# Antibody Fv swaps against a putative bacterial endonuclease

Target, a putative endonuclease from bacteria: MEKYYVYLLVSLMDNSWYIGYTSNLDERIIQHNSGRTITTSKKMPWEILYYEVSFTKQDAIAREKYLKSGMGRRYLKNRLKNQLDF

Starting Fv, with heavy chain (HC) and light chain (LC) each numbered sequentially: VH: EVQLVESGGGLVQPGKSLKLSCEASGFTLSTYGMHWVRQAPGRGLESVAYIQQYGGYKKYADAVKGRFTVSRDNAKNLLFLQMNILKSEDTAMYYCARGIRYFDYWGQGTMVTVSS VL: DIQMTQSPSSLPASLGDRVTINCQASQDIGRGVNWYQQKPGKAPKLLIYYASNLADGVPSRFSGSGSGRDSSFTISSLESEDIGSYYCQQGYRLPFTFGPGTKLEIK

Predicted structure:
């Protein structure tokens, strides 16, 4: 069964968040930390802070959209309250 | 149990090179970021190098940039610090430490002395 | 870079005393301060991470607090094995940096 990851990265440079989805989480994190992604290259390095797994692409896309919203951000802050607040 | 064991220190002349090793056991090295931290005799702690879990990002202290290279062999549970063009101010105990934002396990260190 | 300072630099204390070490950052670091103990001749050991979280196996007499630029570390009742140097470290923004240390000695 194909796995789709919806993930949250935090920049070690300025503690900003990046949310995305991928079928290969390890490769995507390496990509974000190699300078090959224009959106994230200015704030390298990135650390994984959270991820979820879905078994359909459509569910991952919908979840990514939710987590990027204001309500999704509030959900993540509460869920990750034992991490540093960013 | 988590253990980190550094090796490769010693007495060297200025301008020469050393390669330090850190052997990890009791955990999967590839799941952790790693640091080299040094301490000159009688002095405080100074970050030297950081390497991300898969080796995709490396960060160096300004004092060693261009001279030191951090690397890792996750399959063998080894972390390395290649130190080139050594200077007397590089004299220190060198520790490997596990973590990203905080360092939860440290090795016992290997001493590097750079002297004529 | 974020500079870290500590006070006091040296702290003589008696067994059973409540001991407090302060750390200040040059910029706001939120709760991003960590504390390490280094006993003489030994490697540092993590005691507290993210201002107030005890690392595994650390006795409850150790505690920490802080937010913003100011952080503190406390030993509620000093024991003889607590002799050594104590370092704060900010883990908020790269490069992660250490304070200069506080040397804790028994009177």
């Amino acid at each position: 069964m194909e796995k789709y990851y919806v993930y949250l990265l935090v920049s070690l440079m300025d503690n900003s968040w990046y949310i995305g989805y991928t079928s290969n989480l390890d490769e995507r994190i390496i990509q974000h930390n190699s300078g090959r992604t224009i959106t994230t290259s200015k704030k390298m390095p990135w650390e994984i802070l959270y991820y979820e797994v879905s078994f359909t692409k459509q569910d991952a896309i919908a979840r990514e959209k939710y987590l990027k919203s204001g309500m999704g951000r509030r959900y993540l802050k509460n869920r990750l309250k034992n991490q540093l607040d960013f | 149990e988590v253990q980190l064991v550094e090796s490769g220190g010693g007495l060297v002349q200025p301008g020469k090179s050393l390669k330090l090793s850190c052997e990890a056991s009791g955990f999967t090295l590839s799941t952790y970021g790693m640091h080299w931290v040094r301490q000159a005799p009688g002095r405080g702690l100074e970050s030297v190098a950081y390497i991300q879990q898969y080796g995709g990002y490396k960060k160096y202290a300004d004092a060693v940039k261009g001279r030191f290279t951090v690397s890792r062999d996750n399959a063998k549970n080894l972390l390395f610090l290649q130190m080139n063009i050594l200077k007397s101010e590089d004299t220190a105990m060198y520790y490997c430490a596990r973590g990203i934002r905080y360092f939860d396990y440290w090795g016992q260190g290997t001493m590097v002395t750079v002297s004529s | 870079d974020i500079q870290m300072t500590q006070s006091p630099s040296s702290l003589p204390a008696s067994l059973g005393d409540r001991v407090t070490i302060n750390c200040q950052a040059s910029q706001d670091i939120g709760r991003g301060v960590n504390w390490y103990q280094q006993k003489p001749g030994k490697a540092p050991k993590l005691l507290i991470y993210y201002a107030s979280n005890l690392a595994d196996g650390v006795p409850s007499r150790f505690s920490g607090s802080g937010s913003g630029r100011d952080s503190s570390f406390t030993i509620s009742s000093l024991e003889s094995e607590d002799i050594g140097s104590y370092y704060c470290q900010q883990g908020y923004r790269l490069p992660f940096t250490f304070g200069p240390g506080t040397k804790l000695e028994i009177k």

All structures and binding outcomes here were predicted by computer, and none was measured.

## Trial 1: LC R31I and LC Y50N

The likely effect of LC R31I with LC Y50N was weaker binding. LC Arg31 had hydrogen-bonded to the backbone of target Gln83, while LC Tyr50 lay against Gln83 and Leu84. Their replacements reached only Leu84, and HC Gln52 and Tyr54 also lost hydrogen bonds. The shorter side chains may have gripped the target's C-terminal tail less well. The starting design remained the running best.

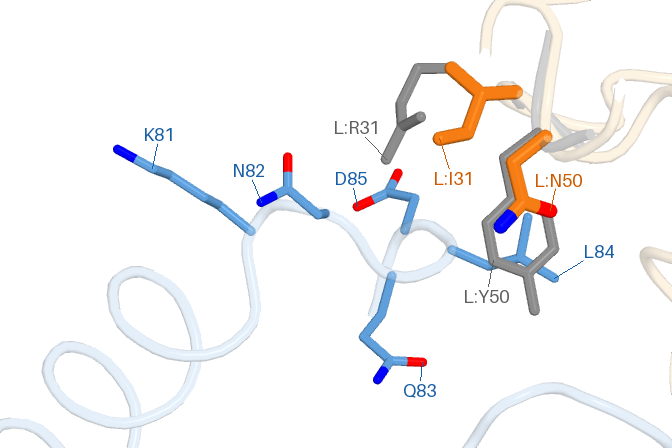
LC R31I and Y50N near target Gln83 and Leu84, with old side chains gray, new ones orange and target residues blue. These views use one predicted model apiece and draw its polar contacts as dashes; the description keeps to bonds found in a majority of the models.

## Trial 2: HC Y57I and LC Y92W

Compared with the running best, HC Y57I plus LC Y92W produced looser predicted binding. HC Tyr57 had covered target Met44 and Pro45, whereas isoleucine left Met44 and touched Asn33 and Pro45. LC Trp92 kept the backbone hydrogen bond to target Asn15 but leaned on Phe86. HC Tyr54 also lost its bond to target Asp26. Either swap could have been responsible, and neither was kept.

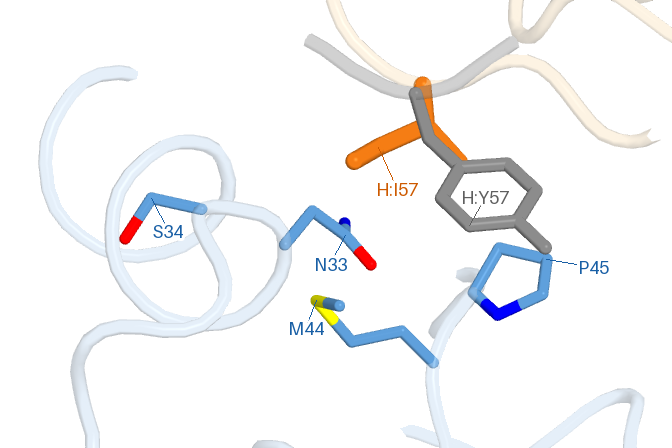
HC Y57I beside target Asn33, Met44 and Pro45.

## Trial 3: HC Y50L and HC R101W

Here's what HC Y50L and HC R101W did: they sharply lowered predicted affinity. HC Tyr50 had only grazed target Leu12, but HC Arg101 had a salt bridge to Glu47, a hydrogen bond to Asn15 and contact with Leu12, Leu84 and Phe86. Tryptophan lacks arginine's charge and flexibility, which may have mattered. The variant could not be placed reliably on the target, so its contacts offered no explanation. Both swaps were dropped.

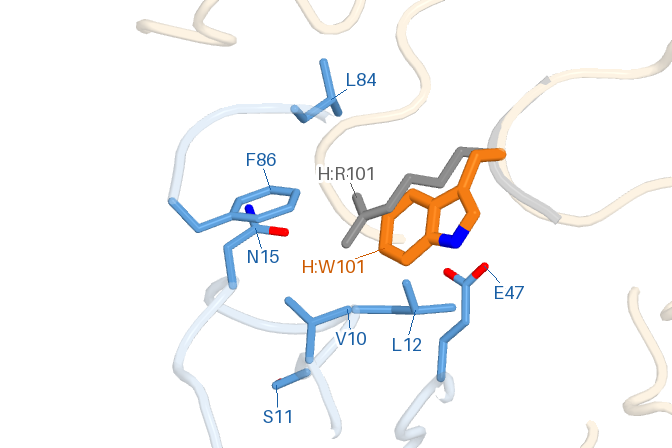
HC R101W, laid onto the earlier design's pose, near target Leu12, Asn15, Glu47 and Phe86.

## Trial 4: HC G56N and LC Y92R

By the model's reckoning, the HC G56N, LC Y92R variant was a stronger binder than the running best. LC Arg92 retained the backbone bond to target Asn15 and added a hydrogen bond to the backbone of Phe86. LC Arg31 and Tyr50 gained contact with target Asp85, and Arg31 also bonded backbone to backbone with Phe86. HC Asn56 only brushed target Ile30 and Asn33.

A better hold on the acidic tail was a plausible reason, though neither swap was tested alone. Both were carried forward.

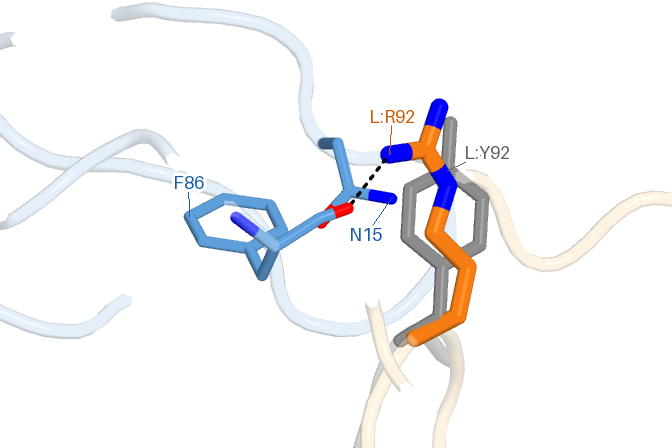
LC Y92R with target Asn15 and Phe86.

## Trial 5: HC Q52I

HC Q52I vs. the running best: stronger, as predicted by the model. The CDR-H2 glutamine had hydrogen-bonded to target Asn33, Glu47 and the Trp46 backbone. Isoleucine gave all that up and simply rested against Asn33. Meanwhile HC Asn56 gained a bond to the target Ile30 backbone and HC Arg101 a salt bridge to Glu47, although HC Tyr50 lost its bond to Glu47.

Burying a polar group costs it its hydrogen bonds to water, so the glutamine's contacts may have been worth less than they looked. A compact hydrophobe may also have let its neighbors settle. This became the running best.

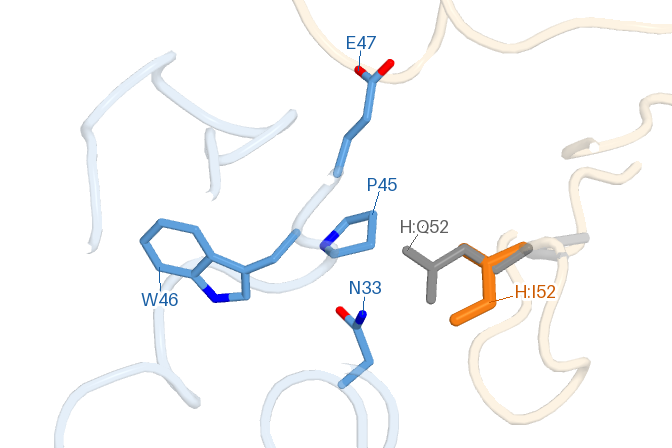
HC Q52I among target Asn33, Pro45, Trp46 and Glu47.

## Trial 6: HC R101N, LC Y50I and LC N53R

Where HC R101N, LC Y50I and LC N53R were made, predicted affinity fell steeply. HC Asn101, apparently too short, held none of arginine's contacts with target Asn15, Glu47 and Phe86. LC Ile50 kept target Asp85 but lost Phe86, and LC Arg31 and Arg92 lost tail contacts too. LC Arg53 reached the backbones of target Lys81 and Asn82, which evidently did not compensate. The set was discarded.

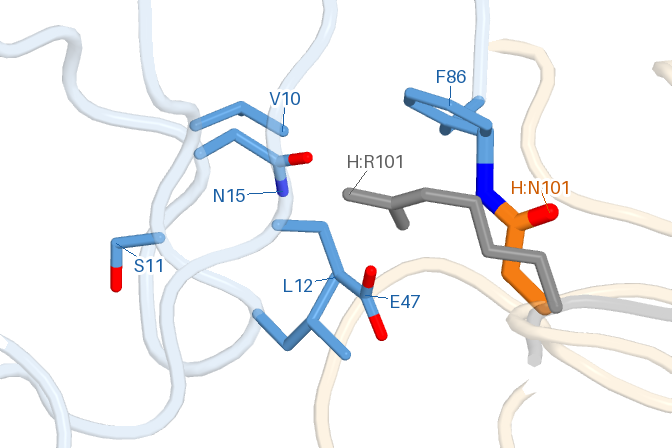
HC R101N near target Asn15, Glu47 and Phe86.

## Trial 7: HC I100T and LC S52N

The likely effect of HC I100T with LC S52N was that binding got neither stronger nor weaker. HC Ile100 in CDR-H3 had touched target Leu12 and Glu47. Threonine, also beta-branched, kept Leu12, suggesting that the Glu47 contact was dispensable. LC position 52 had no lasting target contact with either side chain. The running best stood.

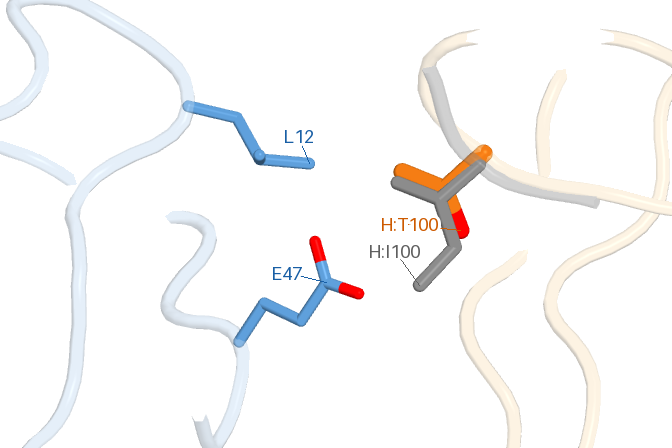
HC I100T beside target Leu12 and Glu47.

## Trial 8: HC Q53R, HC Y57F and LC R93L

HC Q53R, HC Y57F and LC R93L together produced tighter predicted binding than the running best. LC Arg93 had only skimmed the target loop around Met13, whereas leucine settled against Asp14. HC Phe57 covered target Met44 and Pro45 as tyrosine had, so that greasy patch seemed not to need the hydroxyl. HC position 53 made no stable contact before or after.

Target Glu47 also changed partners, losing HC Arg101 and regaining HC Tyr50. The credit could not be divided, and all three swaps went forward.

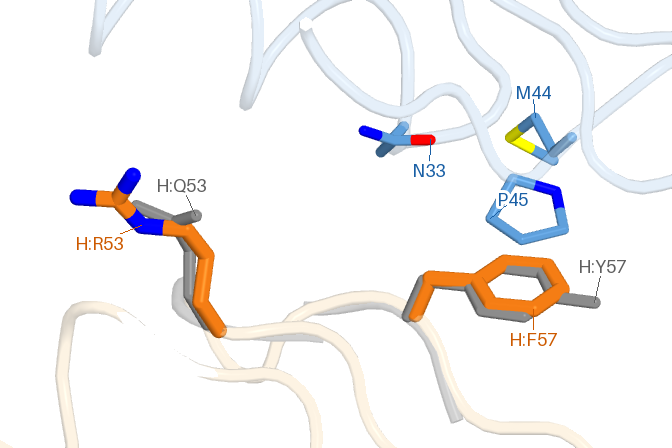
HC Y57F and Q53R with target Asn33, Met44 and Pro45.

## Trial 9: LC F96N

Here's what LC F96N did to this binder: it lowered predicted affinity. The CDR-L3 phenylalanine had pressed against target Leu12, and the small, polar asparagine made no sustained contact. As a lone swap, it was good evidence that covering this leucine with a nonpolar surface mattered. Phe96 stayed.

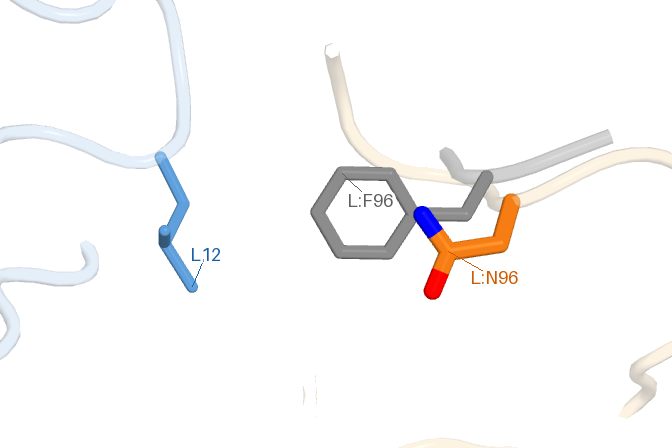
LC F96N next to target Leu12.

## Trial 10: LC Y50R

By the model's reckoning, the LC Y50R variant was about as good a binder as the running best. Arginine lay along target Asp85 and Phe86 as tyrosine had, and added a hydrogen bond to the Asn82 backbone. However, LC Arg31 lost its backbone bond to Phe86 and LC Arg92 stopped resting against it. Gains and losses may have canceled, and Tyr50 was retained.

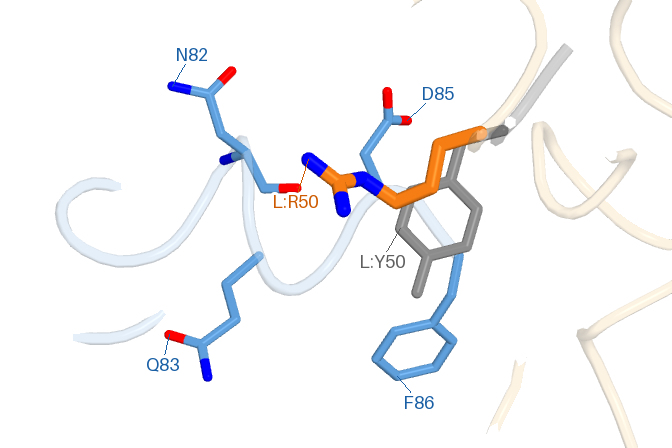
LC Y50R alongside target Asn82, Asp85 and Phe86.

## Trial 11: HC I52F and LC R92L

HC I52F plus LC R92L vs. the running best: much weaker in the prediction. HC Phe52 extended beyond isoleucine's partners, target Asn33 and Pro45, to Trp46 and Glu47. HC Tyr50 lost both Leu12 and Glu47, perhaps crowded out by the ring. LC Leu92 touched target Asn15 and Phe86 but formed neither of Arg92's hydrogen bonds. Touching more of the target was no guarantee of a better fit, and both swaps were dropped.

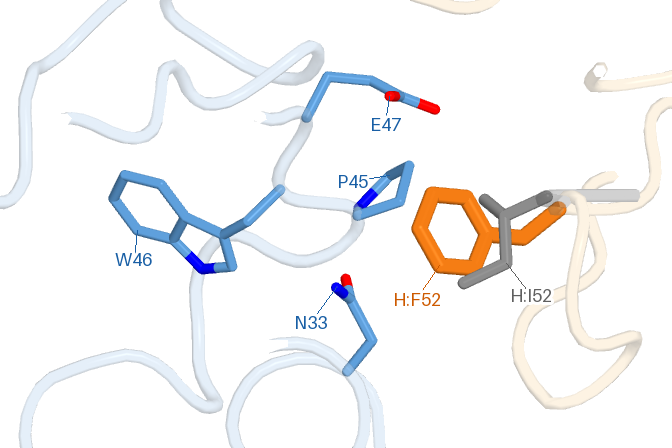
HC I52F among target Asn33, Pro45, Trp46 and Glu47.

## Trial 12: HC N56Y, HC R101W and LC I29Y

Where HC N56Y, HC R101W and LC I29Y were made, modeled affinity dropped a long way. HC Tyr56 touched target Ile30 without asparagine's hydrogen bond to its backbone. HC Trp101 lost the bond to target Asn15 and lay against Val10, Leu12 and Phe86, while HC Ile100 and LC Phe96 came off Leu12. LC Tyr29 found no stable partner. The bulky tryptophan may have displaced its neighbors, though the other swaps could have contributed. None was kept.

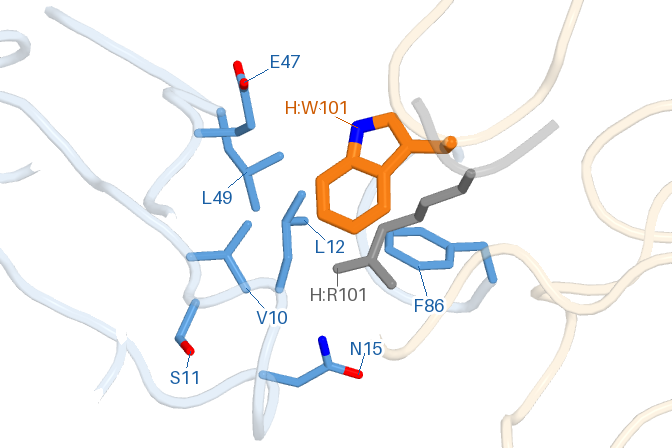
HC R101W near target Val10, Leu12, Asn15 and Phe86.

## Trial 13: HC Y50S

The likely effect of HC Y50S was that binding got weaker. Tyrosine had done two jobs, laying its ring against target Leu12 and hydrogen-bonding to Glu47. Serine has a hydroxyl too, but held neither contact, presumably for lack of reach. Tyr50 stayed.

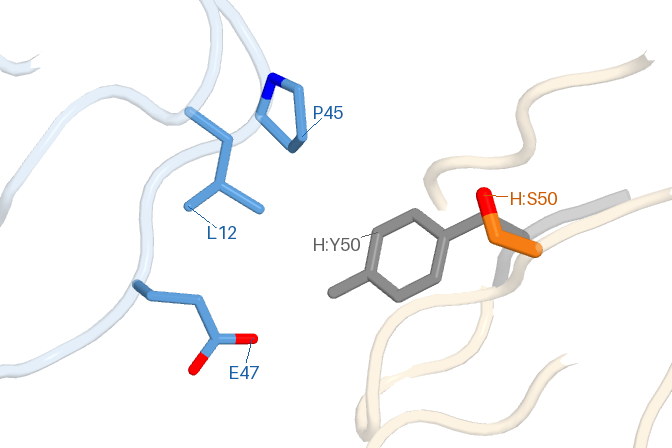
HC Y50S with target Leu12, Pro45 and Glu47.

## Trial 14: LC R31E and LC G32L

LC R31E with LC G32L produced far looser predicted binding than the running best. Arg31 in CDR-L1 had a salt bridge to target Asp85 and a backbone bond to Phe86. Glutamate lost both and put a negative charge beside Asp85. LC Leu32 met Asp85 and Phe86, which glycine had hardly reached, but LC Tyr50 lost Phe86. Charge repulsion was the obvious suspect, with crowding also possible. The pair was discarded.

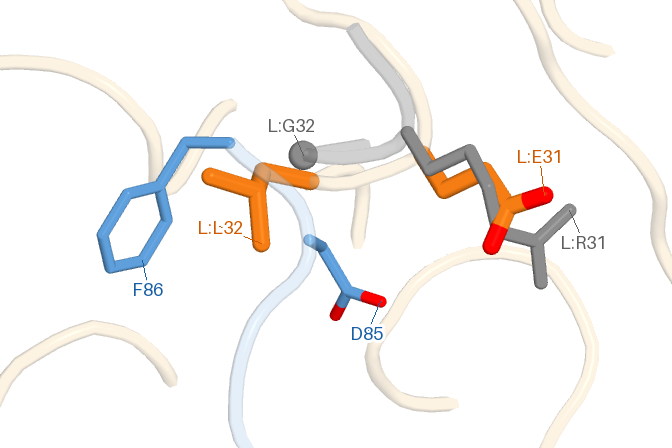
LC R31E and G32L beside target Asp85 and Phe86.

## Trial 15: HC I52L and LC F96L

Here's what HC I52L and LC F96L did: they cut predicted affinity heavily. HC Leu52 touched target Asn33 and Pro45 just as isoleucine had, but LC Leu96 lost Leu12. HC Tyr50 also let go of target Leu12 and Glu47, and HC Tyr54 lost its bond to Asp26. Conservative as both swaps looked, shape seemed to matter along with hydrophobicity. Neither went forward.

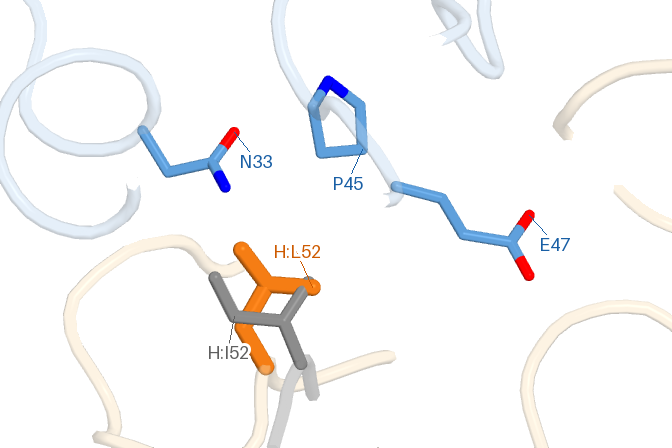
HC I52L near target Asn33, Pro45 and Glu47.

## Trial 16: HC N56R, LC L93F and LC L94I

By the model's reckoning, the HC N56R, LC L93F, LC L94I variant was a weaker binder than the running best. Both LC replacements preserved their contacts, Phe93 with target Asp14 and Ile94 with Leu12, Met13 and Pro45. HC Arg56 lost asparagine's bond to the target Ile30 backbone, and HC Tyr54 lost Ile30 and its bond to Asp26. That pointed tentatively to CDR-H2, despite a new salt bridge from HC Arg53 to target Glu47. The running best was unchanged.

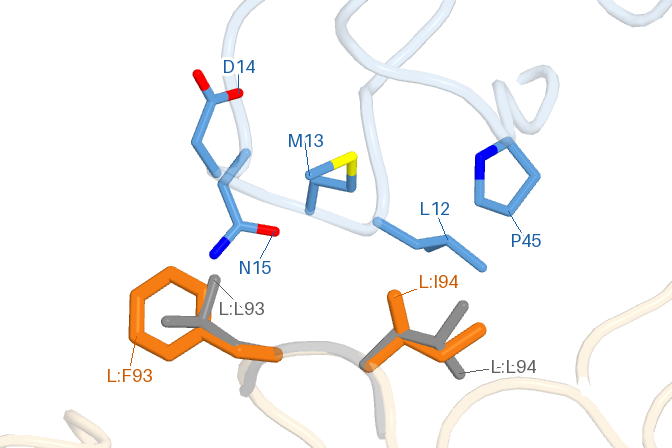
LC L94I and L93F along target Leu12, Met13, Asp14 and Pro45.

## Trial 17: LC R92Q and LC L94F

LC R92Q plus LC L94F vs. the running best: predicted to be far weaker. Gln92 kept the backbone bond to target Asn15 but lost Phe86. Leu94 had nestled against target Leu12, Met13 and Pro45, bonding backbone to backbone with Leu12. Phenylalanine kept none of this, possibly because its ring did not fit. Both swaps were dropped.

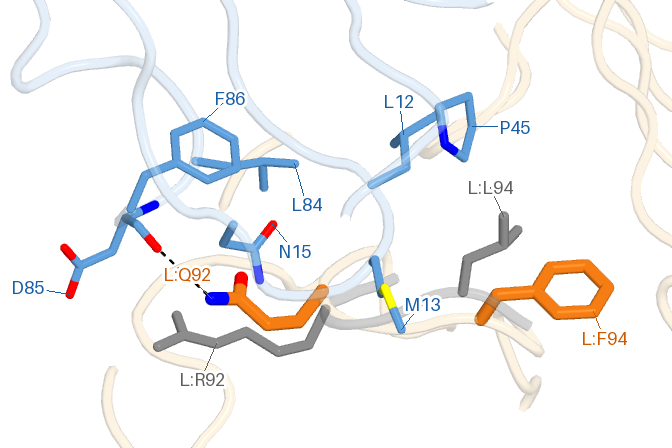
LC R92Q and L94F with target Leu12, Asn15, Pro45 and Phe86.

## The best design

The overall best came from trial 8 and carried HC Q52I, Q53R, G56N and Y57F with LC Y92R and R93L. It was predicted to bind far better than the starting design, with a confidently modeled interface.

Its sequence: VH: EVQLVESGGGLVQPGKSLKLSCEASGFTLSTYGMHWVRQAPGRGLESVAYIIRYGNFKKYADAVKGRFTVSRDNAKNLLFLQMNILKSEDTAMYYCARGIRYFDYWGQGTMVTVSS VL: DIQMTQSPSSLPASLGDRVTINCQASQDIGRGVNWYQQKPGKAPKLLIYYASNLADGVPSRFSGSGSGRDSSFTISSLESEDIGSYYCQQGRLLPFTFGPGTKLEIK

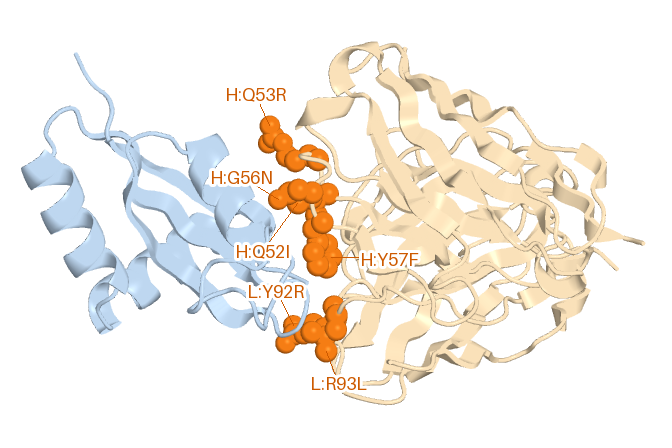
The whole final complex, with the target pale blue, the binder pale orange and side chains that differ from the start as orange spheres.

## What this target wants

The predictions favored aromatic cover for target Leu12, from LC Phe96 and HC Tyr50, whose hydroxyl also reached Glu47. Small polar replacements at either position weakened predicted binding on their own. LC Leu94 and HC Ile100 completed the surround, and threonine appeared tolerable at HC 100.

In CDR-H2, they favored isoleucine over glutamine at HC 52, against target Asn33 and Pro45. The best design also had HC Phe57 over Met44 and Pro45, HC Tyr54 bonded to Asp26 and HC Asn56 bonded to the Ile30 backbone.

Around target Asn15, Asp85 and Phe86, they favored arginines at LC 31, LC 92 and HC 101, with tyrosine or arginine at LC 50 and leucine at LC 93 against Asp14. That evidence came mostly from combined swaps, as did the warnings: the predictions disfavored negative charge near Asp85, replacing HC Arg101, and bulky rings at HC 52 or LC 94.